An arginine stands at the rim of a patch of leucines on the DUF6285 domain-containing protein from Marinobacter, placing a positive charge beside a greasy surface. This mostly helical site is the target for an 89-residue minibinder, which meets it with the first and third of its three helices.

Target sequence: MINEPDSRDLLTEARQVLLDSLVPDLAGEHKYQALMIANAMGMAIREIEQRAQGEPEATDRSLSKFMAGHQLPDDPSKGEQTLARALRDRRLDGDDPELRSVLKGMTEARLRINNPGFLK

Starting binder: DEALKERIKSTISHLELIIAFAEASKYKDDEKVKNIVPAIKDYISQLQKLAAKEELSADDINEAFGSIANGLGDALILLDVLDELDANN

This is the structural model for those sequences.
């Protein structure tokens, strides 16, 4: 049988127990620490989900396609630094709607992990 | 600590790109754009200090989570403002 709970399901259950059963009985510094742990678990859950859906790879492809179309070095580890330098050097247009769309997608992907409530 | 510091550094890189984009825009002097950019720079500064620490306390970790979340939120707001300015002009 390959229908085991995945890491996301286990973390979701653990996080729910923490929030529902433990946090209400805590106060002060321990409550603060428990909420921090729950937040970190939430981010881990969402990161696992994003990777399962292939979003990091799709975001990387969108960035790489844009950079290749503008004859910029296609180094995935330094792509954002290269874009920032190109903008500062006026080799890229700060009013380019294609670049703005790429940047929005990258920002939204990061928010899905770090603050999904912002995206609603 | 190692995974969080990588997330911090990745976030800083992205936020610096967003600032570079806004500062290269013809709308860089718009009131909303002008007010959001310093807020993002402040989050970058906070994140840089946290990434430089040898060990992160629970308070430091929560500060990092908050700065990442708020910095990214402001980045998206900035990009949305630029979209609206283009759409209205």
């Amino acid at each position: 049988m390959i229908n085991e709970p995945d890491s996301r399901d286990l973390l979701t259950e653990a996080r729910q127990v923490l929030l529902d059963s433990l946090v209400p009985d805590l106060a002060g510094e321990h409550k603060y620490q428990a909420l921090m742990i729950a937040n970190a678990m939430g981010m881990a859950i969402r990161e696992i989900e994003q990777r399962a859906q292939g979003e990091p790879e799709a975001t990387d492809r969108s960035l790489s396609k844009f950079m290749a179309g503008h004859q910029l070095p296609d180094d995935p580890s330094k792509g954002e630094q290269t874009l920032a330098r190109a903008l500062r050097d006026r080799r890229l247009d700060g009013d380019d709607p294609e670049l703005r769309s790429v940047l929005k997608g990258m920002t939204e992907a990061r928010l899905r992990i770090n603050n999904p409530g912002f995206l609603k | 600590d190692e995974a969080l510091k990588e997330r911090i550094k990745s976030t800083i890189s992205h936020l610096e790109l967003i600032i570079a984009f806004a500062e290269a825009s013809k709308y860089k002097d718009d009131e909303k754009v002008k007010n959001i950019v310093p807020a993002i720079k402040d989050y970058i500064s906070q994140l840089q200090k946290l990434a430089a620490k040898e060990e992160l306390s629970a308070d430091d970790i929560n500060e990092a989570f908050g700065s990442i979340a708020n910095g990214l939120g402001d980045a998206l707001i900035l990009l949305d403002v630029l979209d609206e300015l283009d759409a209205n002009n």

All structures and outcomes here come from computational prediction, and none has been measured in an experiment. Each variant makes replacements in the best binder so far, called the reference.

## Leucine at 21, alanine at 73

Binder F21 lies against target L87, G94, L99, R100 and L103, while G73 only grazes target L111 and F118. What does F21L+G73A do?

The modelled interface improves, and this variant becomes the reference. L21 keeps the ring's partners, and A73 rests against target F118. Alanine may fill a small gap and steady helix 3, though the credit cannot be divided between the two replacements.

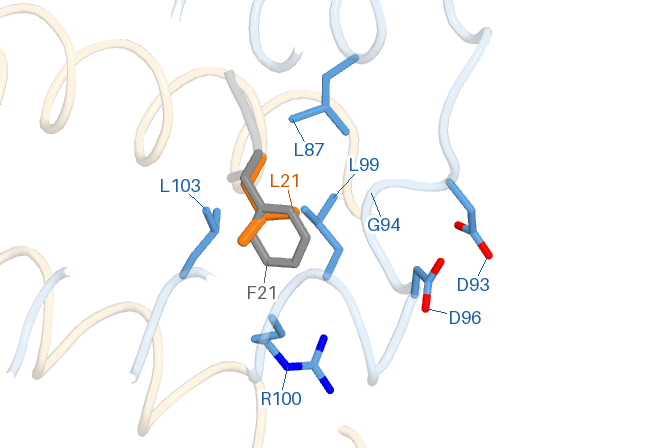
F21L beside target L87, L99, R100 and L103, with the old side chain gray, the new one orange and target residues blue. Here and below, any dashes link polar atoms that lie close in one sampled model; some don't hold up in repeat predictions, and the text doesn't count them.

## Positions 13, 59 and 76

What follows from S13Q+D59E+L76K, given that binder S13 hydrogen-bonds to target E80, D59 brushes target Y32, and L76 touches target K104, E108, L111 and F118?

The set is predicted to stabilize the complex, and all three are carried forward. Q13 shifts to target Q81, and E59 stays marginal. K76 forms a salt bridge with target E108 while still touching L111 and F118. Lysine's hydrocarbon stem and charged tip plausibly suit this mixed surface, but its effect is not isolated.

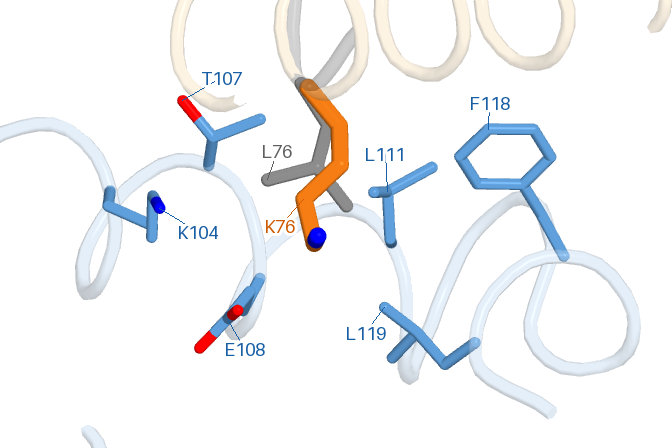
L76K among target K104, E108, L111 and F118.

## Moving a charge along helix 3

Binder I61 leans on target M36, and binder D80 pairs with target K104. How does I61D+D80Q fare?

It is predicted to be harmful, so the reference stands. D61 hardly reaches the methionine, and Q80 has no lasting partner. Losing either the nonpolar contact or the salt bridge could account for the result.

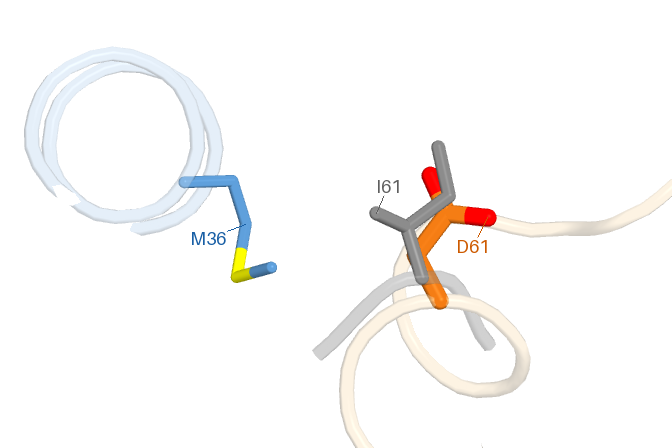
I61D next to target M36.

## Two alanines and a tyrosine

In the binder, A20 sits against target A84 and L87, Y27 skims target D95, and A73 meets target F118. What happens with A20G+Y27F+A73E?

The modelled interface deteriorates. G20 gives up most of alanine's contact, while F27 remains peripheral. E73 hydrogen-bonds to target N115, but binder A69 loses its hold on that residue. Glycine may also loosen helix 1, so several causes are possible.

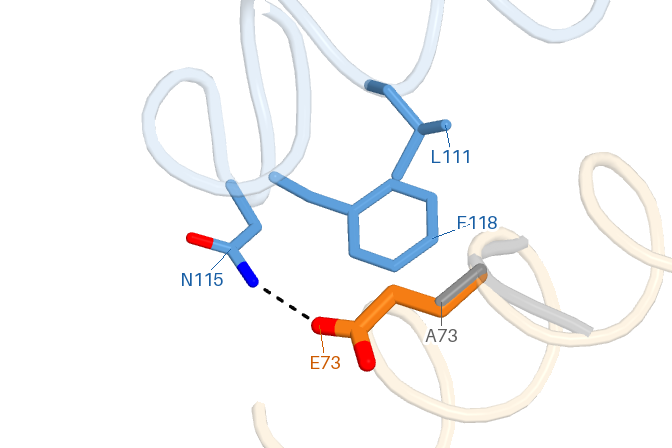
A73E near target L111, N115 and F118.

## Helix 2 and the following loop

Does I44V+A52G+S57D matter, when none of these binder residues is in steady contact with the target?

The set is predicted to be harmless, but brings no gain and is not kept. The new residues also stay clear of the target, which probably explains the indifference.

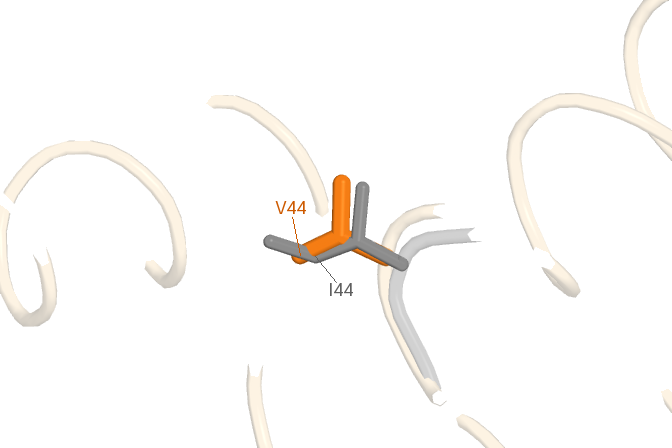
I44V, with no target residue near enough to draw.

## Positions 1 and 67

Binder D1, at the start of the chain, and S67, in helix 3, also lack a steady target partner. What comes of D1S+S67L?

The pair is predicted to be helpful and joins the reference. Neither new residue engages the target, so contacts do not explain the gain. Leucine favors helices more than serine does and might support the binder's own fold, but that is conjecture.

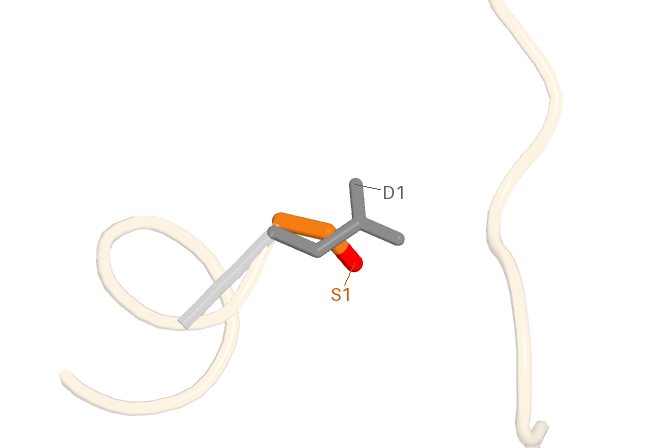
D1S, with no target residue within drawing range.

## Larger side chains at 25, 58 and 69

Binder S25 hydrogen-bonds to target D95, A58 nestles against target Y32, Q33 and M36, and A69 contacts target N115. How does the site respond to S25K+A58V+A69M?

These replacements are predicted to destabilize the complex. V58 and M69 retain the old partners. K25 gains a salt bridge to target D95 but comes close to the positive R100, and binder K26 loses its backbone hydrogen bond to D95. Repulsion may outweigh the new pairing.

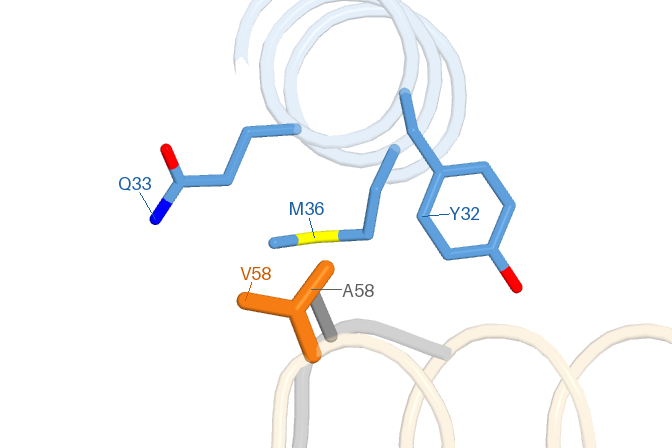
A58V against target Y32, Q33 and M36.

## Valine at 58, glutamine at 86

What about A58V+D86Q, which alters the same alanine beside target Y32, Q33 and M36, along with a binder aspartate paired with target R100?

The modelled interface holds level, and the reference is unchanged. V58 keeps its neighbors, while Q86 hydrogen-bonds to target R100 and the backbone of D95, perhaps making up for the salt bridge. Valine now looks a less likely culprit in the previous variant.

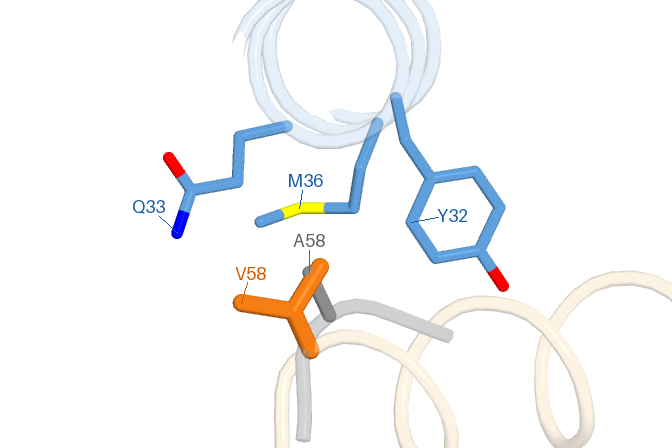
A58V with its target neighbors Y32, Q33 and M36.

## Acids at 72 and 83

Binder L72 lies along target R110, L111 and N114, and binder D83 forms salt bridges with target R100 and K104. Where does L72D+D83E lead?

Predicted binding stays about the same, and neither replacement is adopted. D72 pairs with target R110 and hydrogen-bonds to N114. Meanwhile E83 holds only target K104, and binder D80 loses its bridge to that lysine. The gains and losses may cancel.

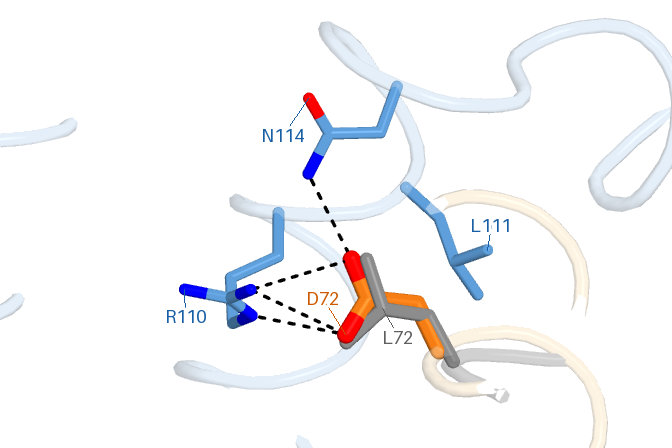
L72D beside target R110, L111 and N114.

## A ring and two loop positions

Binder L21 now touches target L87, G94, L99 and L103, whereas binder S57 and N89 lie off the interface. What is the effect of L21F+S57T+N89S?

It is predicted to be harmless, with no advantage over the reference. F21 covers the same patch and adds target R100, and the loop positions remain uninvolved. The patch seems to accept either hydrophobic side chain.

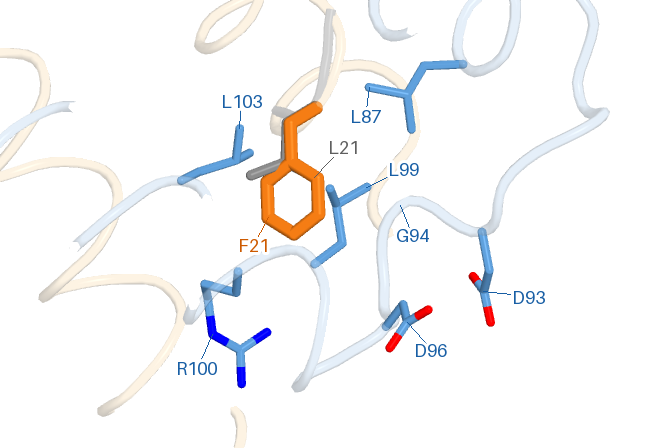
L21F facing target L87, G94, L99, R100 and L103.

## Positions 70, 80 and 83

Binder N70 grazes target N115, D80 pairs with target K104, and D83 bridges target R100 and K104. What does N70A+D80Q+D83Q bring?

The modelled interface deteriorates. A70 and Q80 make no steady contact, Q83 scarcely reaches its former partners, and binder K76 loses its bridge to target E108. Neutral amides probably serve this positive stretch less well than acids. Both variants containing D80Q fall behind, although neither tests it alone.

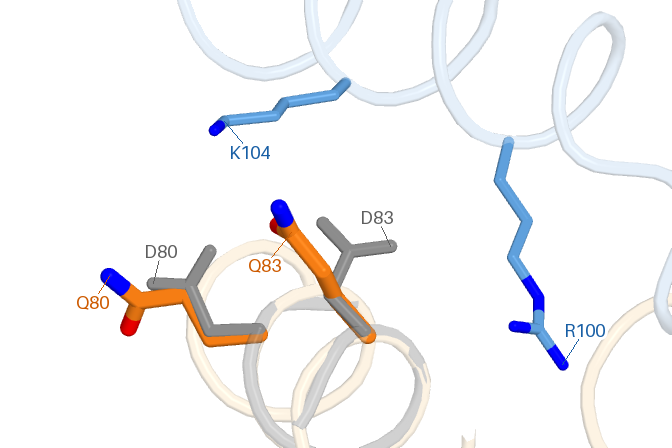
D83Q and D80Q opposite target R100 and K104.

## Positions 21, 23 and 69

How does L21Q+E23F+A69I play out, with binder L21 on the target's leucine patch, E23 just reaching target R90, and A69 hydrogen-bonded through its backbone to target N115?

This variant is predicted to destabilize the complex severely. Q21 hydrogen-bonds to the backbone of target G94 but leaves L87, and F23 finds no partner. I69 touches target N114 and N115 without the backbone bond. Placing a polar amide among leucines is a likely cost, though the other replacements may contribute.

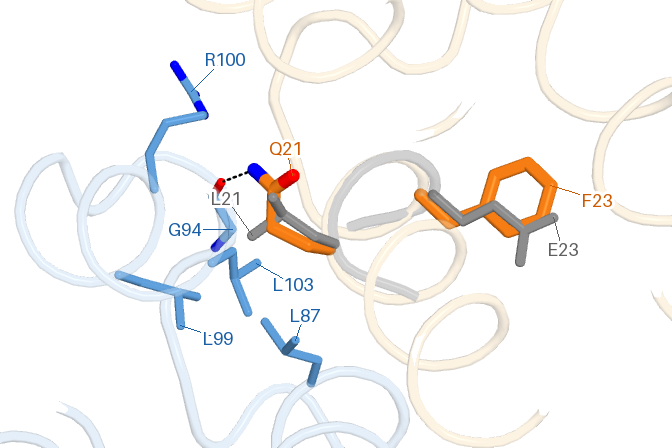
L21Q and E23F, shown with target L87, G94, L99 and L103.

## Methionine at 76 with two reversions

Binder L21 occupies the leucine patch, A73 touches target F118, and K76 pairs with target E108. What results from L21F+A73G+K76M?

Little changes in predicted binding, and the reference stays. F21 fills the patch, G73 makes only glancing contact, and M76 spreads across target K104, T107, E108, L111 and F118. Broader packing may offset the loss of the salt bridge and alanine's methyl group.

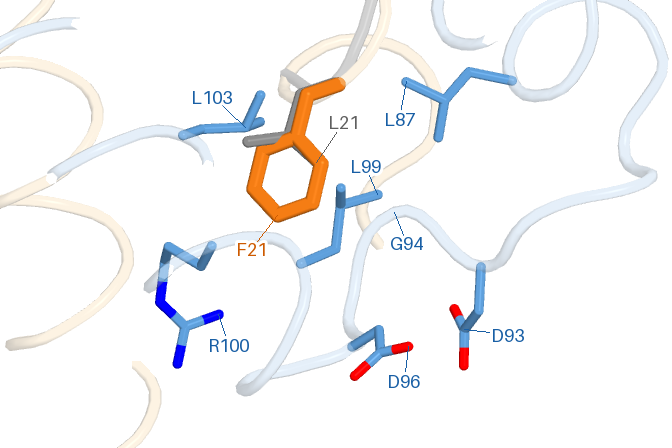
L21F near target L87, L99, R100 and L103.

## Polar side chains at 20, 25 and 58

Binder A20 contacts target A84 and L87, S25 bonds to target D95, and A58 meets target Y32, Q33 and M36. How is A20S+S25R+A58Q received?

The combination is predicted to be harmful. S20 keeps alanine's partners. R25, like the earlier lysine, pairs with target D95 but approaches R100, again suggesting repulsion. Q58 hydrogen-bonds to target Q33 but leaves Y32, and nearby binder N62 and F65 lose contacts, which may add to the cost.

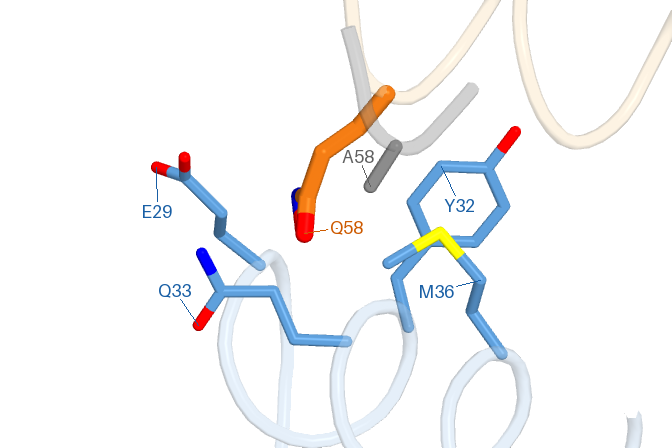
A58Q among target E29, Y32, Q33 and M36.

## Positions 17, 21 and 73

Binder L17 fits against target E80, L83, A84 and L103, next to L21 on the leucine patch, while A73 rests on target F118. What does L17Y+L21H+A73M do?

The modelled interface deteriorates sharply. Y17 loses target E80 and L103, H21 loses target G94 and L99, and binder H14 parts from target E80. M73 still touches target F118. The bulkier, more polar rings probably disturb the seating of helix 1, though no single replacement can be blamed.

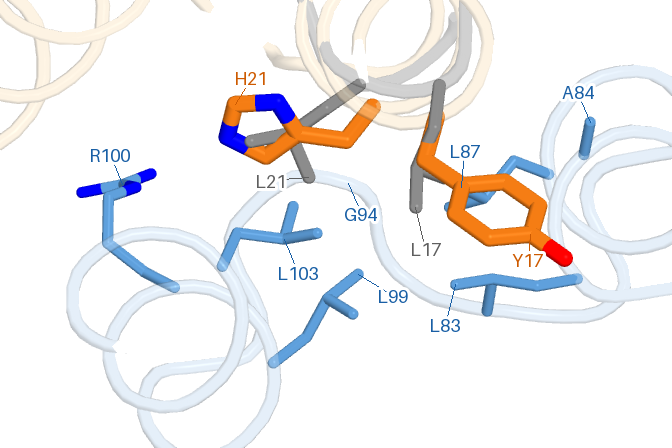
L17Y and L21H against target L83, A84, L87, L99 and L103.

## The loop after helix 1

Binder K26 touches target D95 and hydrogen-bonds to it through the backbone, while Y27 only brushes it. Does K26N+Y27R shift anything?

The pair is predicted to be harmless, but does not displace the reference. N26 preserves the backbone bond and adds a hydrogen bond to target D95, and R27 stays at the fringe. A contact made through the backbone may leave some freedom in the side chain.

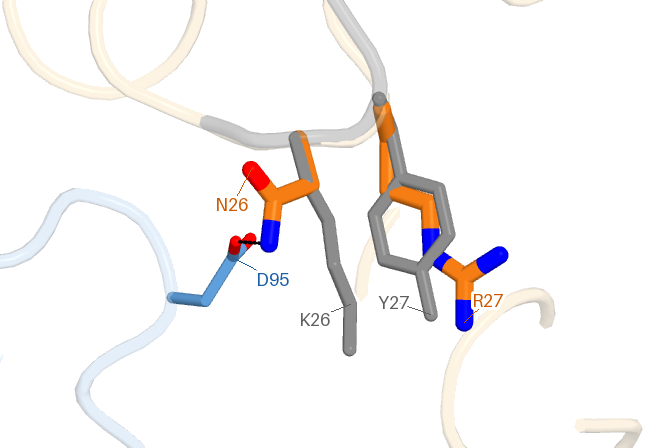
K26N and Y27R beside target D95.

## Positions 21, 51 and 77

With binder L21 on the leucine patch, A51 away from the interface and I77 against target F118, what comes of L21F+A51V+I77T?

The modelled interface neither improves nor deteriorates appreciably, so the replacements are left out. F21 again reaches target R100, V51 makes no steady contact, and T77 largely withdraws from target F118. That contact may be dispensable, or the larger ring may compensate.

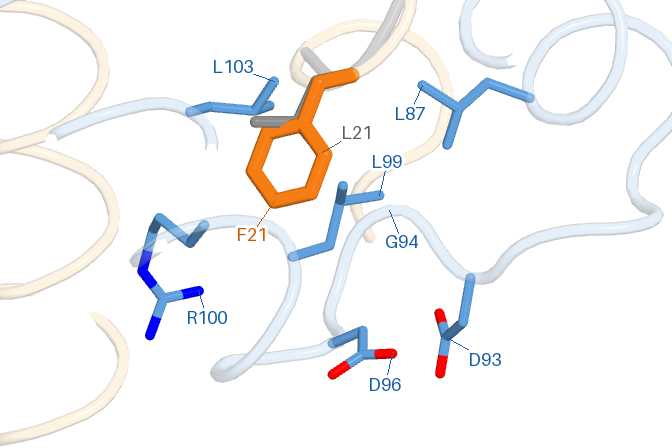
L21F alongside target L87, G94, L99 and L103.

## What this target wants

The best design is the reference established by D1S+S67L, which also carries F21L+G73A and S13Q+D59E+L76K. Its modelled interface improves greatly on the starting one and is predicted with confidence.

Final binder: SEALKERIKSTIQHLELIIALAEASKYKDDEKVKNIVPAIKDYISQLQKLAAKEELSAEDINEAFGLIANGLADAKILLDVLDELDANN

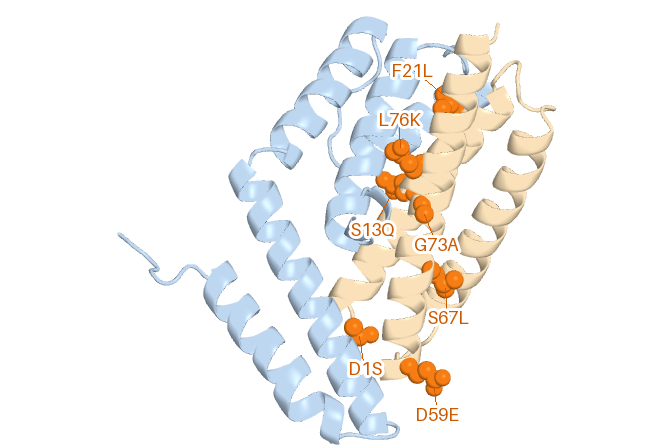
The final complex, with the target pale blue, the binder pale orange and side chains that differ from the start as orange spheres.

On binder helix 1, the predictions favor nonpolar residues facing target L83, A84, L87, L99 and L103: leucine at 17, alanine at 20, and leucine or phenylalanine at 21. Binder H14, which no variant replaces, adds hydrogen bonds to target E80 and T107.

On helix 3, they favor acids at 80 and 83 opposite target R100 and K104, and a long side chain such as lysine or methionine at 76, across target E108, L111 and F118. The best design also has compact alanines at 69 and 73, and nonpolar residues at 58, 61 and 65 along the target helix running from Y32 to M43. Positions 72 and 86 appear more flexible when the replacement finds polar partners.

The predictions argue most strongly against variants that put polar side chains on the leucine patch. They also disfavor those that neutralize binder D80 or place a positive charge at binder position 25, near target R100. Because every variant combines replacements, each of these preferences is an inference from patterns across designs.